Designing a minibinder against a barstar family protein

A tryptophan sits on a loop of our target, a barstar family protein from Enterobacterales, just past a helix bearing two tyrosines and a lysine. Several acidic residues lie nearby. Our starting design, a 76-residue minibinder, meets this mixed surface with strands, loops and a helix.

Target sequence: MIFKFYEKYPSLDISQVFCARIDPEIRLSSELLKSFYYLLWFPGYFGFNWDALNDCLCDLSWIDSKKIVIIHEKLPELLDGEKVIYLDILSHAVLSWQDDNALDFEVYFKQEDKQQIEELLTLAKRNEESKG

Starting binder: GKKYPIARNVGKDTKYFIEILKVVVDGKELEVDPEGNLVPFNFSTKEETEEIAKELAEEFKEHGIEVEAQVRENVQ

The two are predicted to dock like this:
Amino acid sequence: MIFKFYEKYPSLDISQVFCARIDPEIRLSSELLKSFYYLLWFPGYFGFNWDALNDCLCDLSWIDSKKIVIIHEKLPELLDGEKVIYLDILSHAVLSWQDDNALDFEVYFKQEDKQQIEELLTLAKRNEESKG
Amino acid sequence: GKKYPIARNVGKDTKYFIEILKVVVDGKELEVDPEGNLVPFNFSTKEETEEIAKELAEEFKEHGIEVEAQVRENVQ
């Protein structure tokens, strides 16, 4: 599985791990994108859109850490289409870093959200494959 | 209350870092995570680190993100 699922909040060594917690009260994509901007110190050229988020999550060169963890206590209550886009971006970032030993990039969700997230990821993959 | 840094990954070579104490996004105060990471700003004097913090706060404000921050010395 690309994402990690927890029942109890993971115990992280904050001296070794850059941890960004996504606020469970987020309801808008604009709030989410702005949260990533300050949580991960995105560069000033960040465009506050999904493509920019994807580009920044695949770069992260301005963060001096060997491990970055994104933690969700709740899948943000975005529009359904936006949830699919967001999860696809996170999945792409995890996969892009798996081939690069320079950074461990992990994304956590709460176990109770696992089924919904898996369904949304299946929808994203089907849409990508049917584009042709 | 509970004031947590948003980001806290302070290496041994970091002399000063910026601690985020409060974050408001488009008028909504977001919870600052106690296990969050700090992004250290390398090896400036305290004055330079404070200037960087001010520039970042101004940049954040342009995008509707208001932060309360302080510069702290890394006393490893």
């Amino acid at each position: 599985m690309i994402f990690k699922f927890y029942e109890k909040y993971p115990s992280l060594d904050i001296s070794q791990v850059f941890c960004a917690r996504i606020d469970p009260e987020i309801r808008l994509s604009s709030e989410l994108l702005k949260s990533f901007y300050y949580l991960l110190w995105f560069p000033g050229y960040f465009g506050f859109n999904w493509d920019a988020l994807n580009d920044c999550l695949c770069d992260l060169s301005w963060i001096d850490s060997k491990k970055i963890v994104i933690i969700h206590e709740k899948l943000p209550e975005l529009l359904d289409g936006e949830k699919v886009i967001y999860l696809d971006i996170l999945s792409h970032a995890v996969l892009s870093w798996q081939d690069d030993n320079a950074l461990d990039f992990e994304v956590y969700f709460k176990q109770e959200d696992k089924q919904q997230i898996e369904e949304l990821l299946t929808l994203a993959k089907r849409n990508e494959e049917s584009k042709g | 209350g509970k004031k947590y840094p948003i980001a806290r990954n302070v290496g041994k070579d970091t002399k000063y870092f910026i601690e985020i104490l409060k974050v408001v996004v488009d008028g909504k105060e977001l919870e600052v995570d106690p296990e969050g990471n700090l992004v250290p700003f390398n090896f400036s004097t305290k004055e330079e680190t404070e200037e960087i913090a001010k520039e970042l706060a101004e940049e954040f404000k342009e995008h509707g993100i208001e932060v309360e921050a302080q510069v702290r010395e890394n006393v490893q």

Every structure and binding outcome here comes from computation, and none has been measured. At each step, a script makes one or more substitutions in the reference, meaning the best design so far. Substitutions always refer to the binder.

1. Q: In the binder's loops, E35 rests against target I14 and N37 has no steady partner, while I65, on the second strand, touches target K34, Y37 and Y38. What does E35R/N37L/I65T do to affinity? A: It lowers predicted affinity sharply, leaving no reliable bound pose. A smaller, polar threonine may cover the tyrosines poorly, but any of the three substitutions could be responsible.

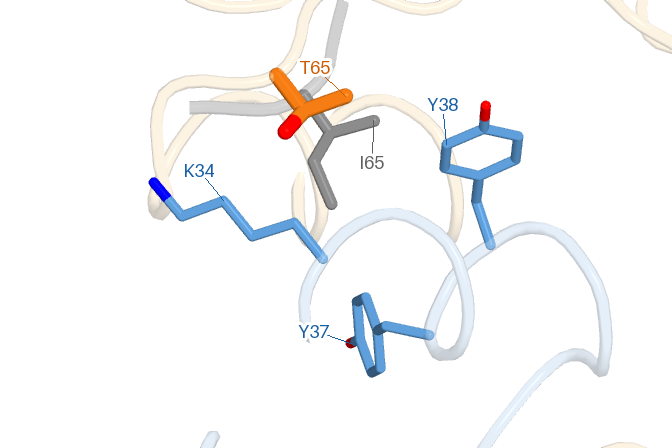
I65T laid onto the earlier pose beside target K34, Y37 and Y38, with the old side chain gray, the new one orange and target residues blue. In every panel, a dashed line is a polar contact in that particular model; only those that persist from model to model count as bonds in the text.

2. Q: Binder loop residue G36 grazes target C19, and loop residue F41 lies against target W41. How does G36F/F41H affect the bound state? A: The modelled complex is destabilised, and the binder's placement becomes uncertain. Phenylalanine may crowd the space around the former glycine, or the more polar histidine may be a poorer partner for tryptophan.

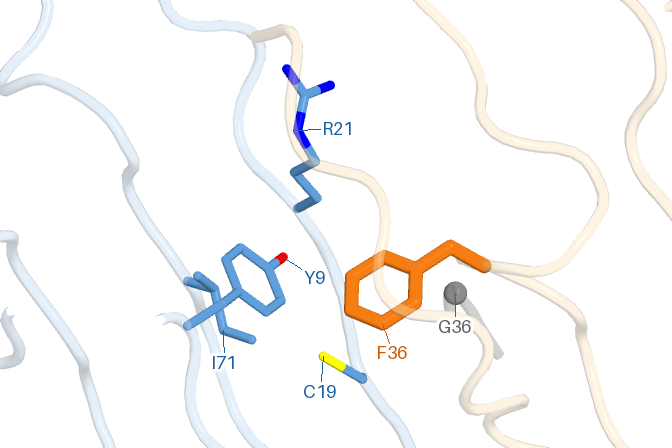
G36F with target Y9, C19, R21 and I71.

3. Q: Binder K28, in a loop, forms a salt bridge with target E31 and a hydrogen bond to the backbone of target E25. Is K28R a downgrade from the reference? A: No, the prediction is essentially a lateral move, and it is not adopted. Arginine keeps the salt bridge and leans on target E25, while binder N9 loses its hydrogen bond to target S65. Preserving the positive charge probably explains the tie.

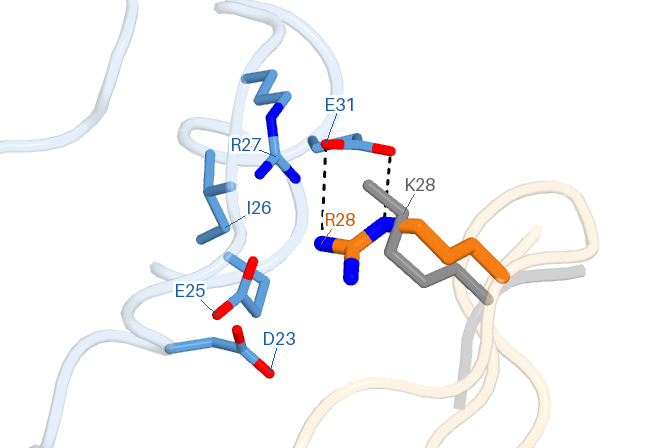
K28R with target D23, E25 and E31.

4. Q: Binder V23, on the first strand, sits against target Y38. Would dropping V23K mean missing a better binder? A: No, predicted binding declines steeply, and no dependable pose emerges. The spot beside the tyrosine ring seems to suit a compact, nonpolar side chain, whereas lysine is long and its charge is costly to bury.

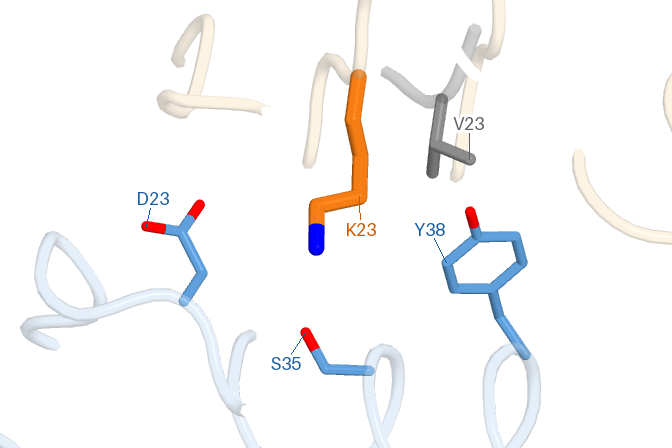
V23K with target D23, S35 and Y38.

5. Q: Binder loop residue K2 has no lasting target contact, and first-strand V25 touches target K34. Is K2R/V25I expected to increase affinity? A: Yes, an increase is expected, and this becomes the reference. R2 hydrogen-bonds to target Y37 and the backbone of W41 and F42, and lies against target W41 and P43. The larger I25 reaches target S35 as well as K34. Elsewhere, binder I6 meets target W41 and binder N9 releases target S65. Either substitution could supply the gain.

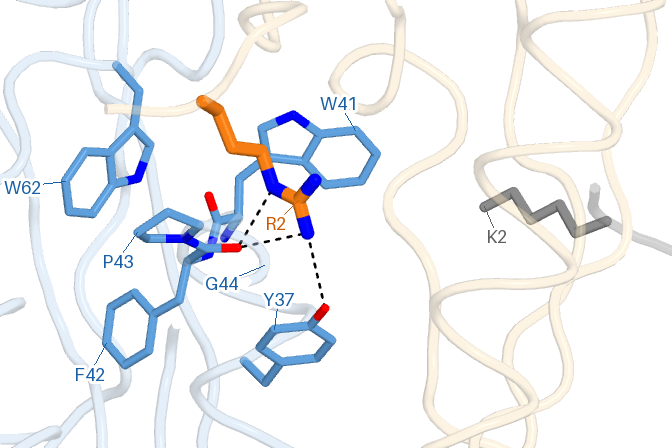
K2R, with the old binder laid onto the new pose, near target Y37, W41, F42 and P43.

6. Q: Binder R2 now holds the target's tryptophan loop, I25 touches target K34 and S35, and V75, in the binder's tail, has no steady partner. What does R2K/I25V/V75P do to affinity? A: It lowers predicted affinity. The arginine's contacts vanish, valine reaches only target K34, and proline gains nothing. This supports the value of the previous pair without separating its members, though proline may carry its own cost.

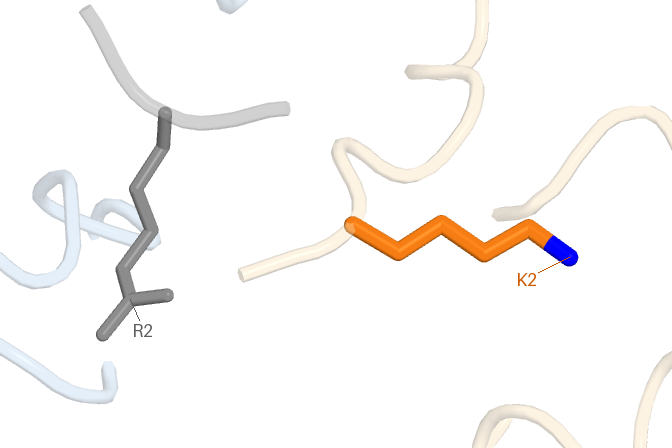
R2K, with the old binder laid onto the new pose and no target residue near enough to draw.

7. Q: In the binder's loops, L30 touches target Y38 and L39 and E35 brushes target I14, while strand residue I65 meets target K34 and Y37. How would you characterise the impact of L30Y/E35A/I65Y? A: The computed bound state is strongly destabilised, with no trustworthy pose. Two bulky tyrosines may overfill the space along the target helix, although the individual effects are unknown.

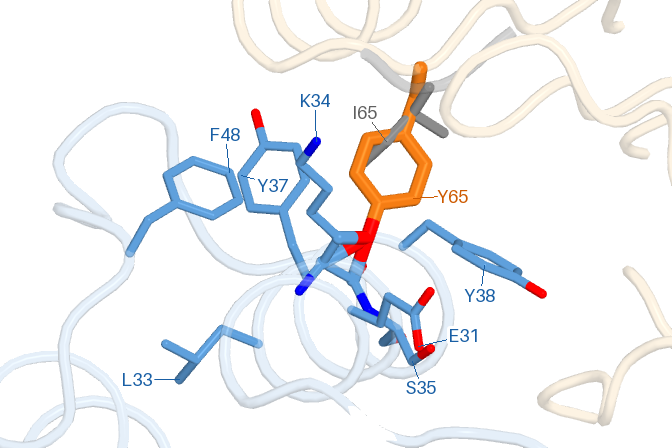
I65Y with target K34, Y37, Y38 and F48.

8. Q: Binder T14 lies in a loop with no regular target contact. Should T14I be considered a downgrade? A: No, it is predicted to bind about equally well, and the reference stays. Isoleucine finds no partner either, so its extra hydrophobic surface presumably goes unused.

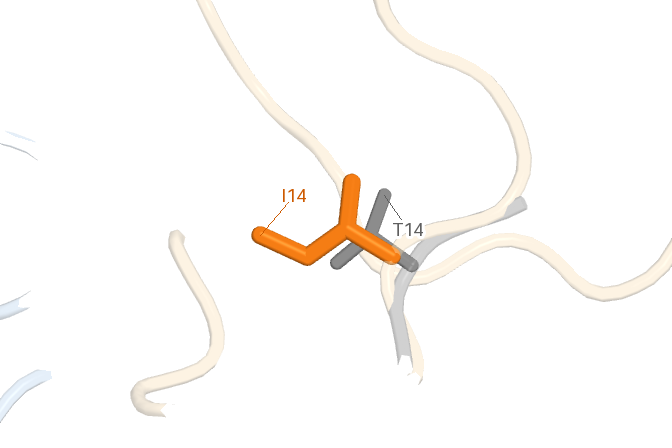
T14I, with the old binder laid onto the new pose and no target residue within drawing range.

9. Q: Binder V23 contacts target Y38 from its strand, and F60, on the binder's helix, rests on target Y37, Y38 and W41. Would we miss a better binder by discarding V23F/F60Y? A: No, modelled binding falls heavily, and the binder cannot be placed with confidence. A ring may be too large at position 23, or the added hydroxyl at 60 may sit badly among the aromatics.

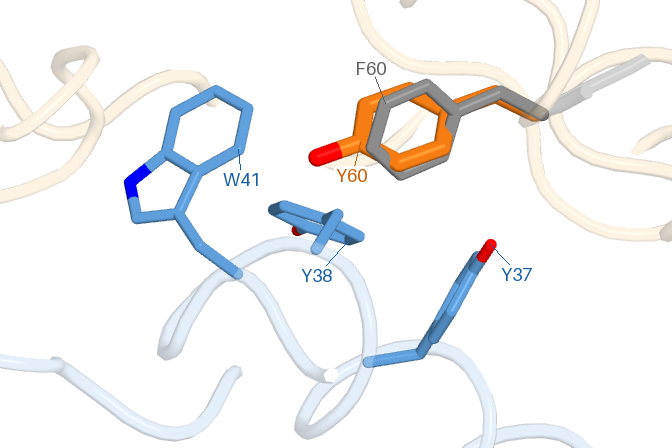
F60Y with target Y37, Y38 and W41.

10. Q: Binder strand residue I25 lies against target K34 and S35. Should we expect I25E to raise affinity? A: No, a large decrease is expected, with no convincing pose. Glutamate could in principle pair with the lysine, but this position apparently needs nonpolar packing. Nearby target E31 may also repel it.

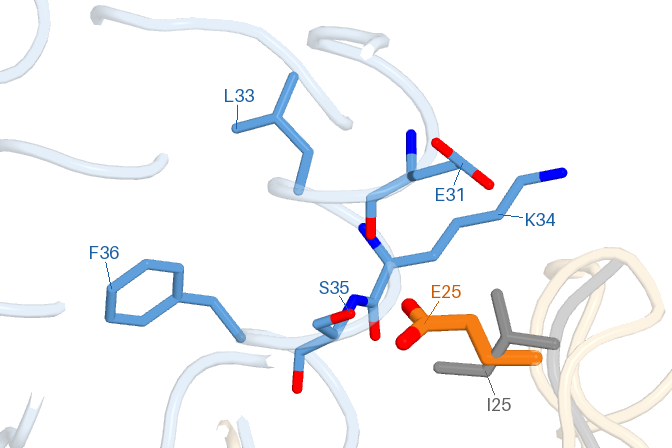
I25E laid onto the earlier pose beside target E31, K34 and S35.

11. Q: Binder loop residue L30 leans on target Y38 and L39. What happens to affinity with L30N? A: Predicted affinity rises, giving a new reference. Asparagine touches target D23 and hydrogen-bonds to target S35. Farther away, binder A7 pairs its backbone with those of target W62 and D64, binder N9 bonds to the backbone of target I14, and binder I6 leaves target W41. A small amide probably suits these polar neighbours and may let the binder settle differently.

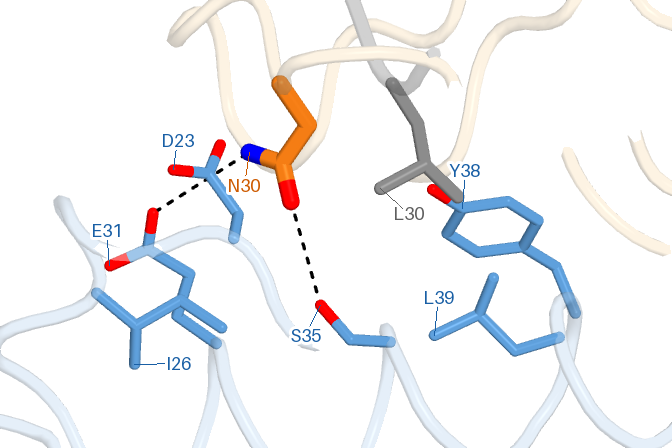
L30N with target D23, S35, Y38 and L39.

12. Q: Binder K28 engages target E25 and E31, N30 meets target D23 and S35, and I52, on the binder's helix, has no steady target contact. Is K28R/N30L/I52L a downgrade? A: Yes, a predicted downgrade. Arginine forms salt bridges with target D23 and E31, but leucine cannot bond to target S35, and the recent hydrogen bonds from binder A7 and N9 disappear. Given steps 3 and 11, losing asparagine is the likeliest cause.

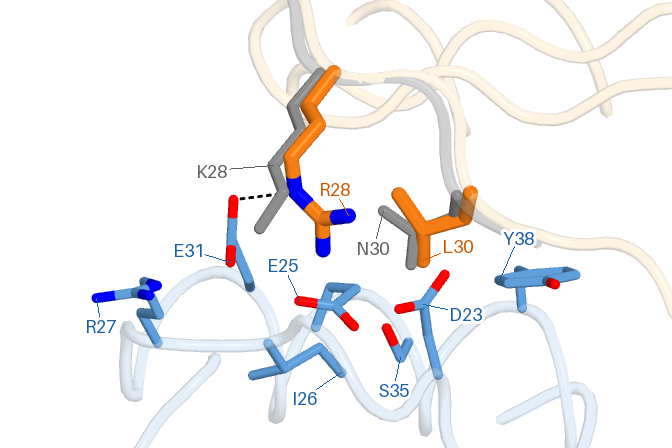
K28R and N30L with target D23, E25, E31 and S35.

13. Q: Binder K28 still engages target E25 and E31, loop residue P40 has no stable partner, and helix residue F60 covers target Y37, Y38 and W41. Would skipping K28R/P40S/F60M mean missing a better binder? A: Yes, it is predicted to bind better and becomes the reference. Arginine bridges target D23 and E31, methionine keeps the aromatic contacts, and serine finds no partner. Binder V39 gains target F18, while binder E31 approaches the like-charged target E25. Flexible methionine packing or the added salt bridge could help, but neither is isolated here.

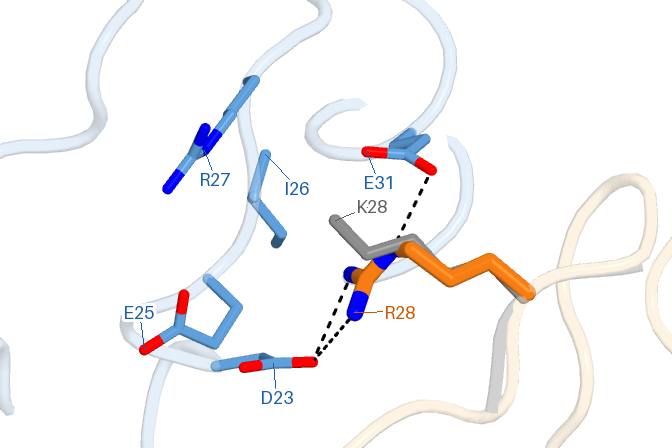
K28R among target D23, E25, I26, R27 and E31.

14. Q: Binder R28 pairs with target D23 and E31 and rests on target E25. Is R28W expected to strengthen binding? A: No, a steep decrease is expected. Tryptophan only skims target E31, and binder I6 and A7 lose contacts with the target loop carrying W62 and D64. This acidic patch appears to need the positive charge that both lysine and arginine supply.

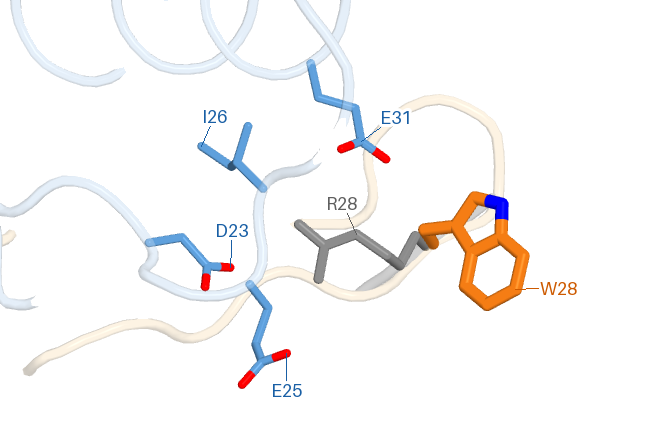
R28W with target D23, E25, I26 and E31.

15. Q: Binder N30 touches target D23 and hydrogen-bonds to target S35. What does N30P do to affinity? A: It greatly lowers computed affinity. Proline stays against target D23 but loses the hydrogen bond. Binder R8 gains target F18, while I6 and A7 again lose contacts around target W62 and D64. Leucine also lacked the S35 bond, so proline's rigid backbone may add a further penalty.

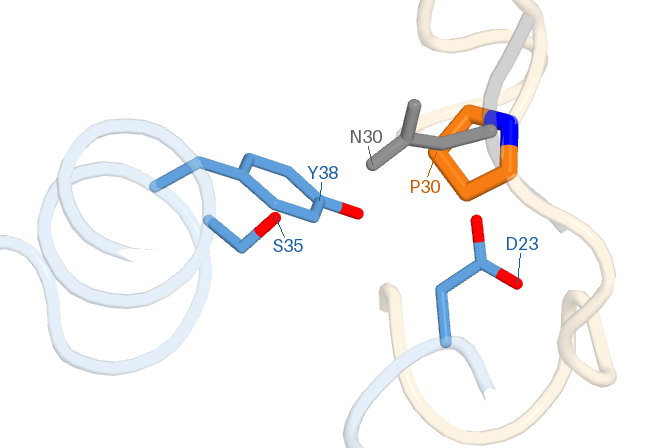
N30P with target D23, S35 and Y38.

16. Q: The binder's own E31, in a loop, forms a salt bridge with target R21 and a backbone hydrogen bond to target D23, close to the negative charges of target D23 and E25. How does E31N affect the bound state? A: It is destabilised in the model. Asparagine makes backbone hydrogen bonds to target R21 and D23, and binder R2 and N30 gain contacts with target W41 and Y38, respectively. The lost salt bridge seems to outweigh these gains and any relief from repulsion.

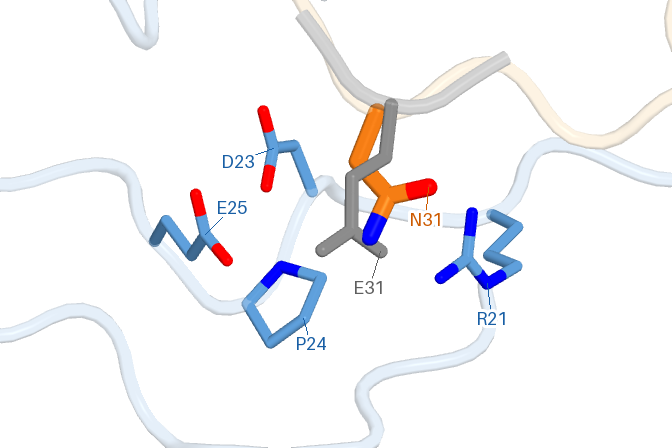
E31N with target R21, D23, P24 and E25.

17. Q: Binder loop residues P5 and E35 lightly brush target W62 and I14, respectively, while I25 nestles among target E31, K34, S35 and Y38. Does P5V/I25M/E35S count as a downgrade? A: Yes, a large one is predicted. Valine reaches target D64, serine has no steady contact, and methionine retains only target K34. Binder I6 shifts from target D64 to F18 and W41, and binder A7 loses its backbone pairing. Methionine may fit less snugly than branched isoleucine, or removing proline may reshape the loop.

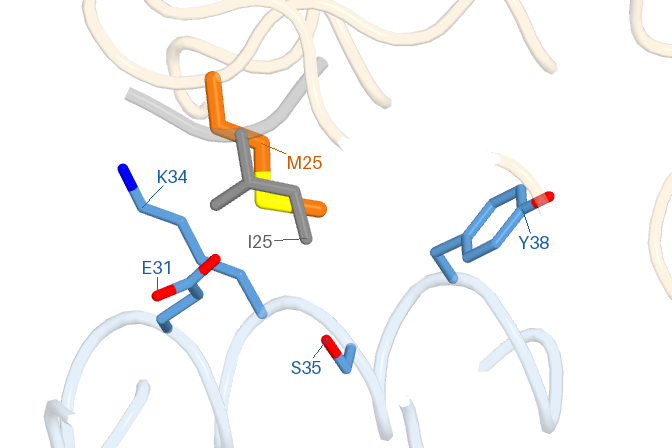
I25M with target E31, K34, S35 and Y38.

The best design overall comes from step 13. It carries K2R/V25I/K28R/L30N/P40S/F60M and is predicted to bind far better than the start, with a confidently modelled interface.

Final binder: GRKYPIARNVGKDTKYFIEILKVVIDGRENEVDPEGNLVSFNFSTKEETEEIAKELAEEMKEHGIEVEAQVRENVQ

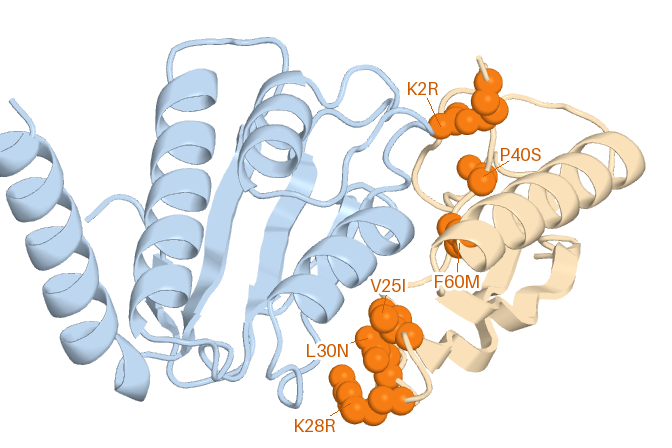
The final complex, with the target pale blue, the binder pale orange and side chains that differ from the start as orange spheres.

So what does this target want? The predictions favor nonpolar cover over target K34, Y37, Y38 and W41, supplied by binder V23, I25, F41, M60 and I65. Compact, branched side chains suit positions 23 and 25, while 60 accommodates phenylalanine or methionine.

Around that core, they favor matched polar groups: a positive residue at binder 28 for the acidic patch, asparagine at 30 for target S35, and glutamate at 31 for target R21. Binder R2 reaches the backbone of the tryptophan loop, though its benefit is never separated from that of I25. Backbone pairing of binder A7 with target W62 and D64 also accompanies the best designs.

The predictions argue against lysine at binder 23, glutamate at 25, proline at 30, and removing the charges at 28 or 31. Added aromatic bulk at 23, 30, 36 or 65 also looks risky, although that evidence comes only from combined substitutions.